# Antibody Fv variants against the toxin RelE

The target was the bacterial addiction module toxin RelE: MQYDIVKTKRFKTAYKKVSQLKGFKEDIFVQVVTELAEGNALDATYRDHALMGNLRTFRECHLAPDILLLYQIDKNVLTLALVNIGSHASLFR

The starting Fv, with heavy (HC) and light (LC) chains each numbered sequentially, was: VH: QITLKESGPTLVKPTQTLTLTCTFSGFSDSSAGGGASWIRQPPGKALEWLASILSKDNKRYNPSLKSRLTVTKDTSKNQVVLTMTNMDPVDTATYYCARRKLGGLDYWGQGTLVTVSS VL: DIQMTQSPSSLSTSVGDRVTITCRASQDNILWLAWYQQKPGKAPKLLIYDADNLLSGVASRFSGSGSGTDFTFTISSLQPEDVATYFCQQLGLRTLTFGQGTKLEIK

All structures here were predicted, and the binding outcomes were computed from them rather than measured.

## Trial 1: LC W32F

The LC W32F variant was predicted to bind more tightly than the starting design and became the running best. In CDR-L1, tryptophan had rested against target Y15, E26, F29 and V30, whereas phenylalanine kept only the aromatic pair, Y15 and F29. LC L31 gained contact with target V30 and LC L93 a backbone hydrogen bond to target T34, although LC N53 lost its bond to target K16. The smaller ring may have let neighbouring residues settle closer.

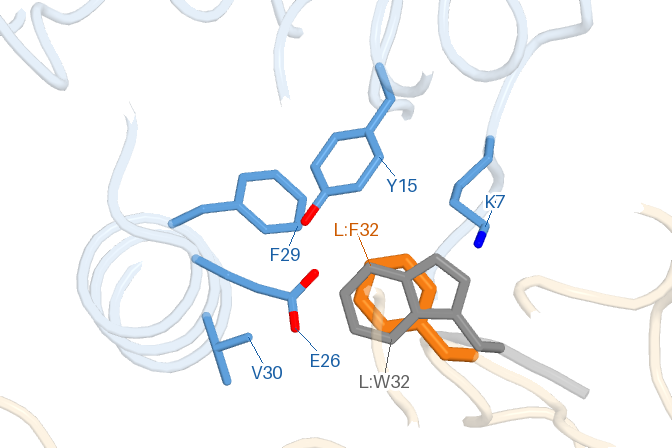
LC W32F is shown with the old side chain gray, the new one orange, and target Y15, E26, F29 and V30 blue. Dashes in these pictures mark polar contacts in a single prediction; the discussion ignores those that don't recur across predictions.

## Trial 2: HC G34N and R100Y

With HC G34N and R100Y, predicted affinity was about level with the running best, so neither was kept. The CDR-H1 asparagine found no stable partner. In CDR-H3, tyrosine exchanged arginine's salt bridge to target D27 for packing and a hydrogen bond with target E26.

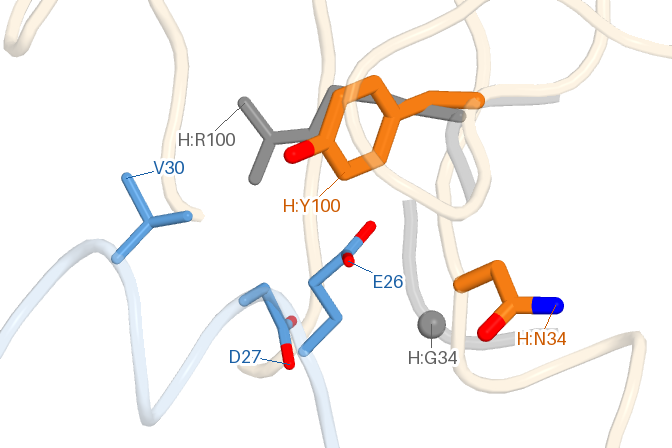
HC G34N and R100Y appear with target E26, D27 and V30.

## Trial 3: LC F32L

The binder bearing LC F32L was expected to stick less well than the running best, so phenylalanine stayed. Leucine only grazed target K7, Y15 and E26, giving up the packing against target Y15 and F29. This aromatic patch apparently suited a flat ring better than a branched aliphatic chain.

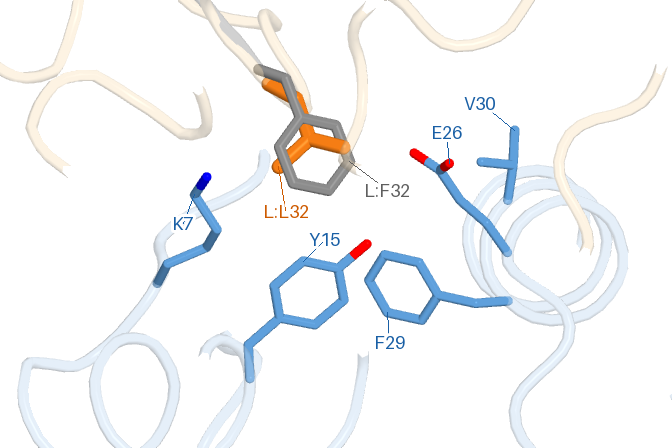
LC F32L appears with target K7, Y15, E26 and F29.

## Trial 4: HC R100K

For predicted binding, HC R100K was roughly neutral and was not adopted. Lysine preserved the positive charge but lost the salt bridge to target D27 and made no lasting contact. That bridge probably contributed little.

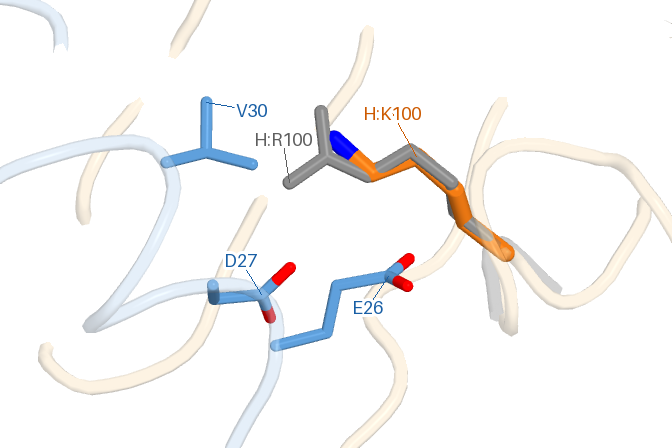
HC R100K appears with target E26, D27 and V30.

## Trial 5: HC K56Y

Introducing HC K56Y left the computed affinity about the same, and the running best stood. In CDR-H2, tyrosine lay against target I28 as lysine had, suggesting that a ring and lysine's hydrocarbon stem served similarly. HC R100 gained a salt bridge to target E26 without evident benefit.

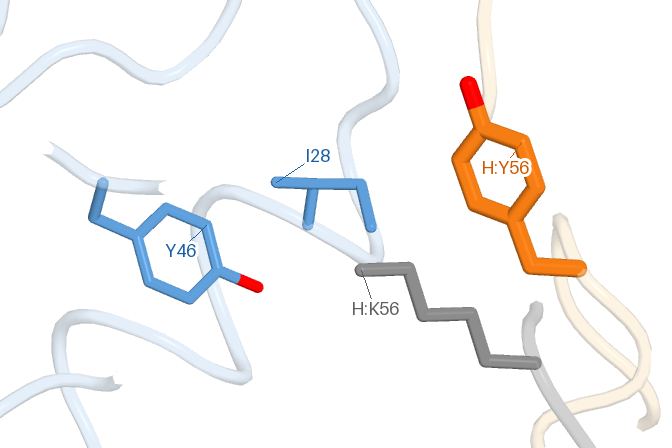
HC K56Y appears with target I28 and Y46.

## Trial 6: HC S55R, HC N58Q and LC L91M

The variant combining HC S55R, HC N58Q and LC L91M was predicted to bind less tightly than the running best and was dropped. In CDR-H2, arginine kept serine's backbone hydrogen bond to target D27 and added packing and a salt bridge, but brought its positive charge near target K25. Glutamine replaced a hydrogen bond to target Q31 with packing, and the CDR-L3 methionine lost leucine's marginal contact with target V30. Both contacts gained in trial 1 also disappeared. No single mutation could be blamed.

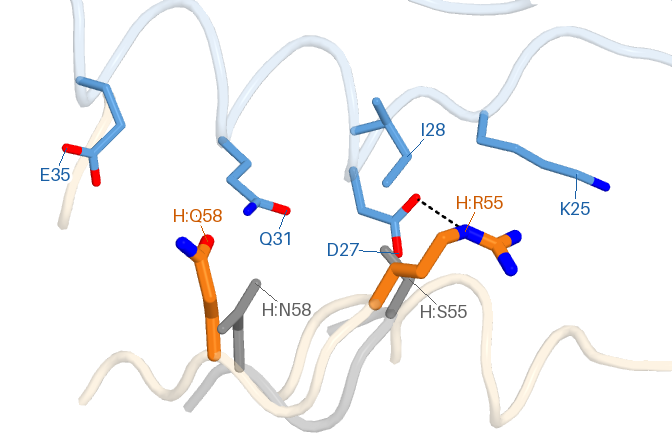
HC S55R and N58Q appear with target K25, D27, I28 and Q31.

## Trial 7: HC N58K and K101G

With HC N58K and K101G, predicted affinity rose, and both entered the running best. HC K58 leaned against target Q31, where asparagine had made a hydrogen bond. In CDR-H3, the old lysine had skimmed target S19 and E26, and glycine skimmed only E26. These contacts did not explain the gain or show which mutation caused it.

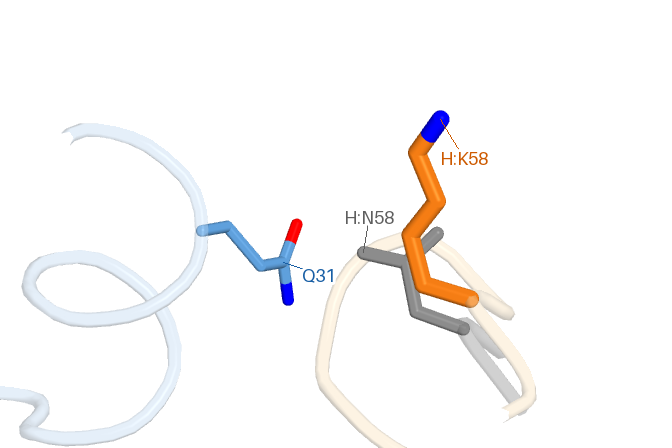
HC N58K appears with target Q31.

## Trial 8: HC R100M

The binder bearing HC R100M was expected to stick about as well as the running best and was set aside. Arginine by now only brushed target V30, and methionine had no steady partner. Elsewhere, HC R60 gained a hydrogen bond to target T34 and LC R94 a salt bridge to target E35, while LC L93 lost contact with target V33.

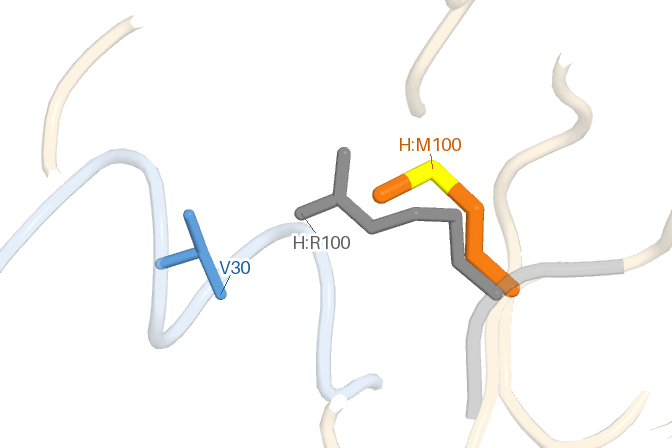
HC R100M appears with target V30.

## Trial 9: HC D29Y, HC G101D and LC F32Y

For predicted binding, HC D29Y, HC G101D and LC F32Y together were detrimental, and none was kept. Neither HC position made substantial contact before or after. LC Y32 retained the aromatic packing, added contact with target E26 and hydrogen-bonded to target Y15. However, target K12 lost its backbone hydrogen bond with LC D50 and its salt bridge with LC D52, which may have outweighed the additions.

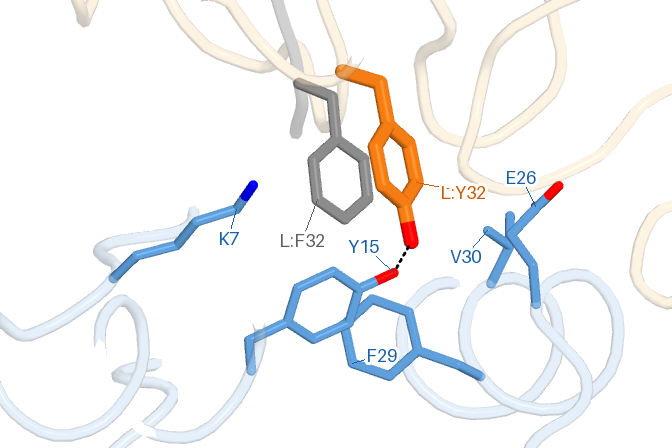
LC F32Y appears with target Y15, E26 and F29.

## Trial 10: HC R100Y and LC R94N

Introducing HC R100Y and LC R94N lowered the computed affinity, so the running best stood. In CDR-L3, arginine had lain against target T34 and formed a salt bridge with target E38, whereas the shorter, neutral asparagine offered only a hydrogen bond to E38. HC position 100 stayed peripheral. Given its earlier tolerance of change, the lost LC arginine was the likelier cause.

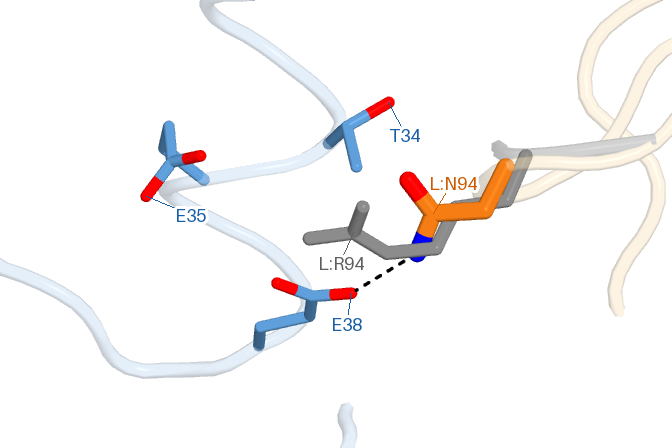
LC R94N appears with target T34, E35 and E38.

## Trial 11: HC G34D

The HC G34D variant was predicted to bind about as well as the running best and was not retained. Glycine had scarcely reached target D27, while aspartate formed a salt bridge with target K25. The cost of stripping water from the charges may have cancelled their attraction.

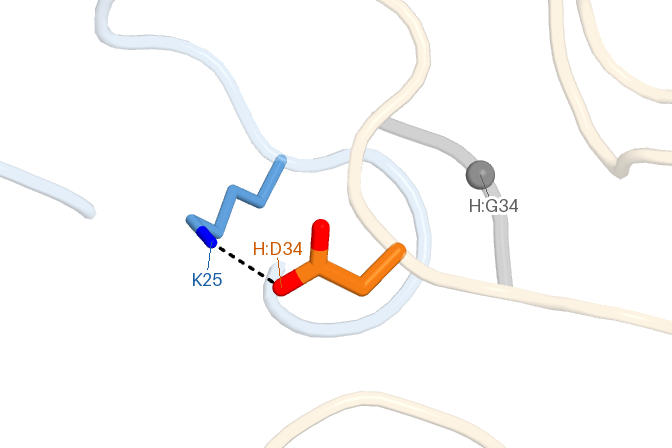
HC G34D appears with target K25, with the old binder overlaid on the new pose.

## Trial 12: HC S55H and G101Y

With HC S55H and G101Y, predicted affinity fell far below the running best, and both were discarded. Histidine lay against target K25 and D27 and kept the backbone hydrogen bond to D27, but lost serine's side-chain bond. Tyrosine only grazed target S19, Q20 and E26. Replacing glycine might have strained CDR-H3, but the contacts did not explain so large a drop.

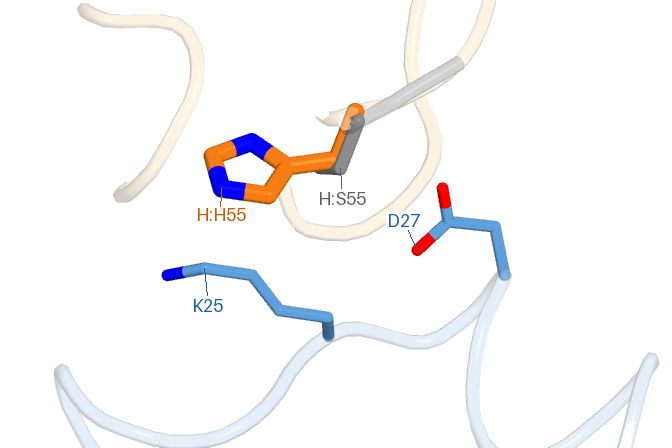
HC S55H appears with target K25 and D27, with the old binder overlaid on the new pose.

## Trial 13: HC S55V, R100M and L102Y

The binder bearing HC S55V, R100M and L102Y was expected to stick better than the running best and replaced it. Valine gave up serine's side-chain hydrogen bond to target D27, kept the backbone one, and nestled against target D27, I28 and Q31. Methionine and tyrosine turned glancing contacts into packing against target V30 and S19, respectively.

HC L54 also reached target V30, HC K56 met target Y46, and HC R60 hydrogen-bonded to target Q31, while LC L31 and L93 lost contact with target V30 and V33, respectively. Broader HC packing plausibly drove the gain, but credit belonged to the set, whose R100M had been neutral alone.

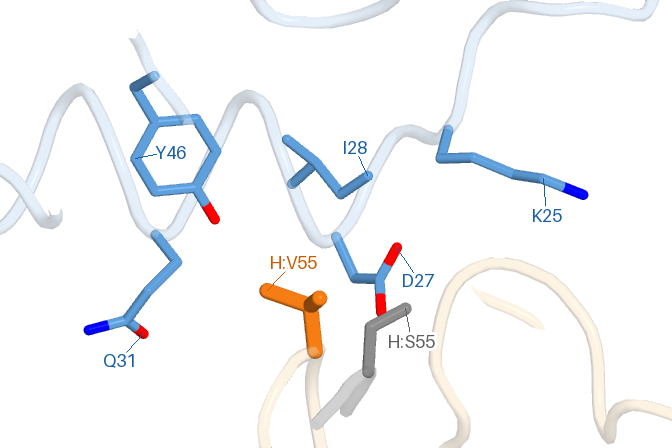
HC S55V appears with target D27, I28, Q31 and Y46.

## Trial 14: HC L54V and LC F32W

For predicted binding, HC L54V with LC F32W was strongly detrimental, and the pair was rejected. The shorter CDR-H2 valine still met target D27 and Q31 but no longer reached V30. Tryptophan contacted target Y15 and F29 as phenylalanine had. Trial 1 suggested that the larger ring carried a cost, and the lost hydrophobic contact may have added to it.

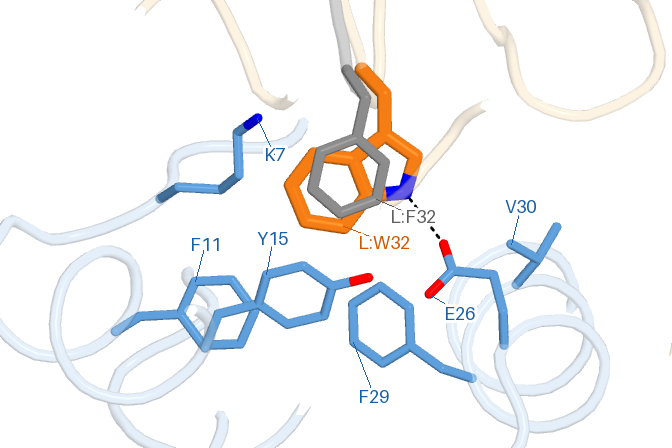
LC F32W appears with target F11, Y15, F29 and V30.

## Trial 15: HC R60Y, HC M100R and LC R94K

Introducing HC R60Y, HC M100R and LC R94K lowered the computed affinity, leaving the running best in place. The CDR-H2 tyrosine lost arginine's hydrogen bonds to target Q31 and T34, and HC R100 only brushed target V30, where methionine had packed. LC K94 preserved the salt bridge to target E38, so the loss more probably arose on the HC side, where L54, V55 and G103 also shed contacts.

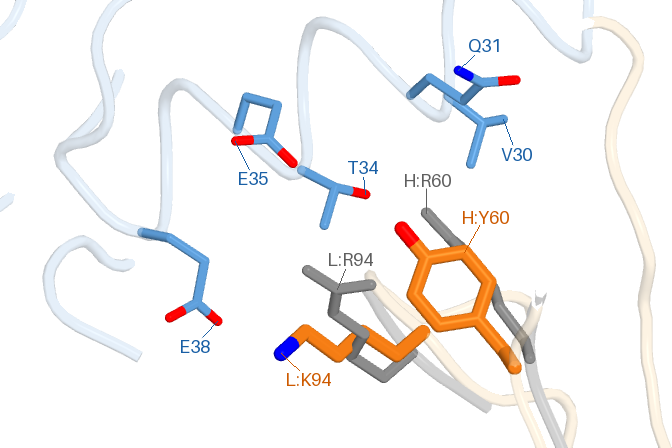
LC R94K and HC R60Y appear with target Q31, T34 and E38.

## Trial 16: HC R60L, LC N29M and LC L31E

The variant combining HC R60L, LC N29M and LC L31E was predicted to bind far less tightly than the running best and was dropped. Its placement on the target was too uncertain to assign new contacts. Previously, HC R60 had hydrogen-bonded to target Q31 and T34, LC N29 had bonded to the backbone of target I5, and LC L31 had rested against target I5 and V33. Removing those polar side chains while placing a charge at a hydrophobic patch could have disrupted several anchors at once.

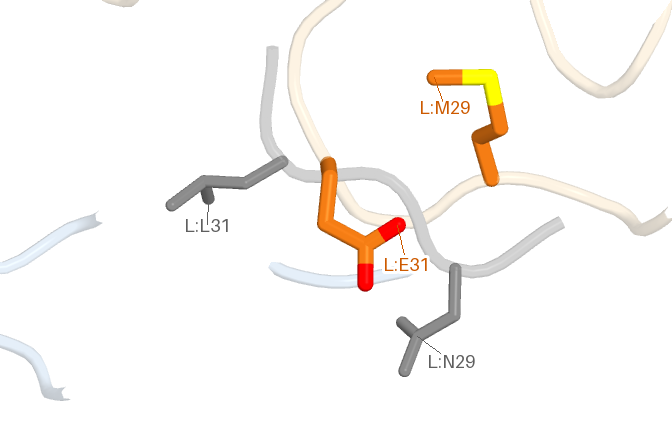
LC L31E and N29M appear with the old binder overlaid on the new pose and no target residue near enough to draw.

## The overall best design

The trial 13 variant was best overall, with far better predicted binding than the start. It carried LC W32F and HC S55V, N58K, R100M, K101G and L102Y, and its interface was modelled with confidence.

Its sequence was: VH: QITLKESGPTLVKPTQTLTLTCTFSGFSDSSAGGGASWIRQPPGKALEWLASILVKDKKRYNPSLKSRLTVTKDTSKNQVVLTMTNMDPVDTATYYCARMGYGGLDYWGQGTLVTVSS VL: DIQMTQSPSSLSTSVGDRVTITCRASQDNILFLAWYQQKPGKAPKLLIYDADNLLSGVASRFSGSGSGTDFTFTISSLQPEDVATYFCQQLGLRTLTFGQGTKLEIK

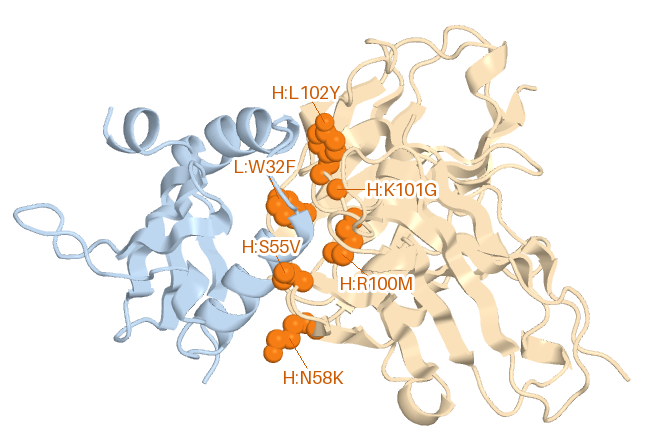
The final complex is shown with the target pale blue, the binder pale orange, and side chains differing from the start as orange spheres.

## What this target wanted from a binder

On the LC, the predictions most clearly favored phenylalanine at position 32, against target Y15 and F29, over tryptophan or leucine. Hydrophobic LC L31 and L93 flanked target I5, acidic LC D50 and D52 paired with target K12, and a long, positive side chain at LC 94 appeared to suit target E38.

On the HC, where gains came only from combined mutations, the predictions favored aliphatic L54 and V55 against the target helix spanning D27 to Q31, with K58 alongside and R60 supplying hydrogen bonds. They also favored glycine at HC 101 and tyrosine at HC 102, while HC 34, 56 and 100 tolerated change.

The predictions argued against combinations that shortened HC L54, put bulky residues at HC 55 or 101, removed the polar groups of HC R60 or LC N29, neutralized LC 94, or charged LC 31. An extra salt bridge alone did not ensure better predicted binding.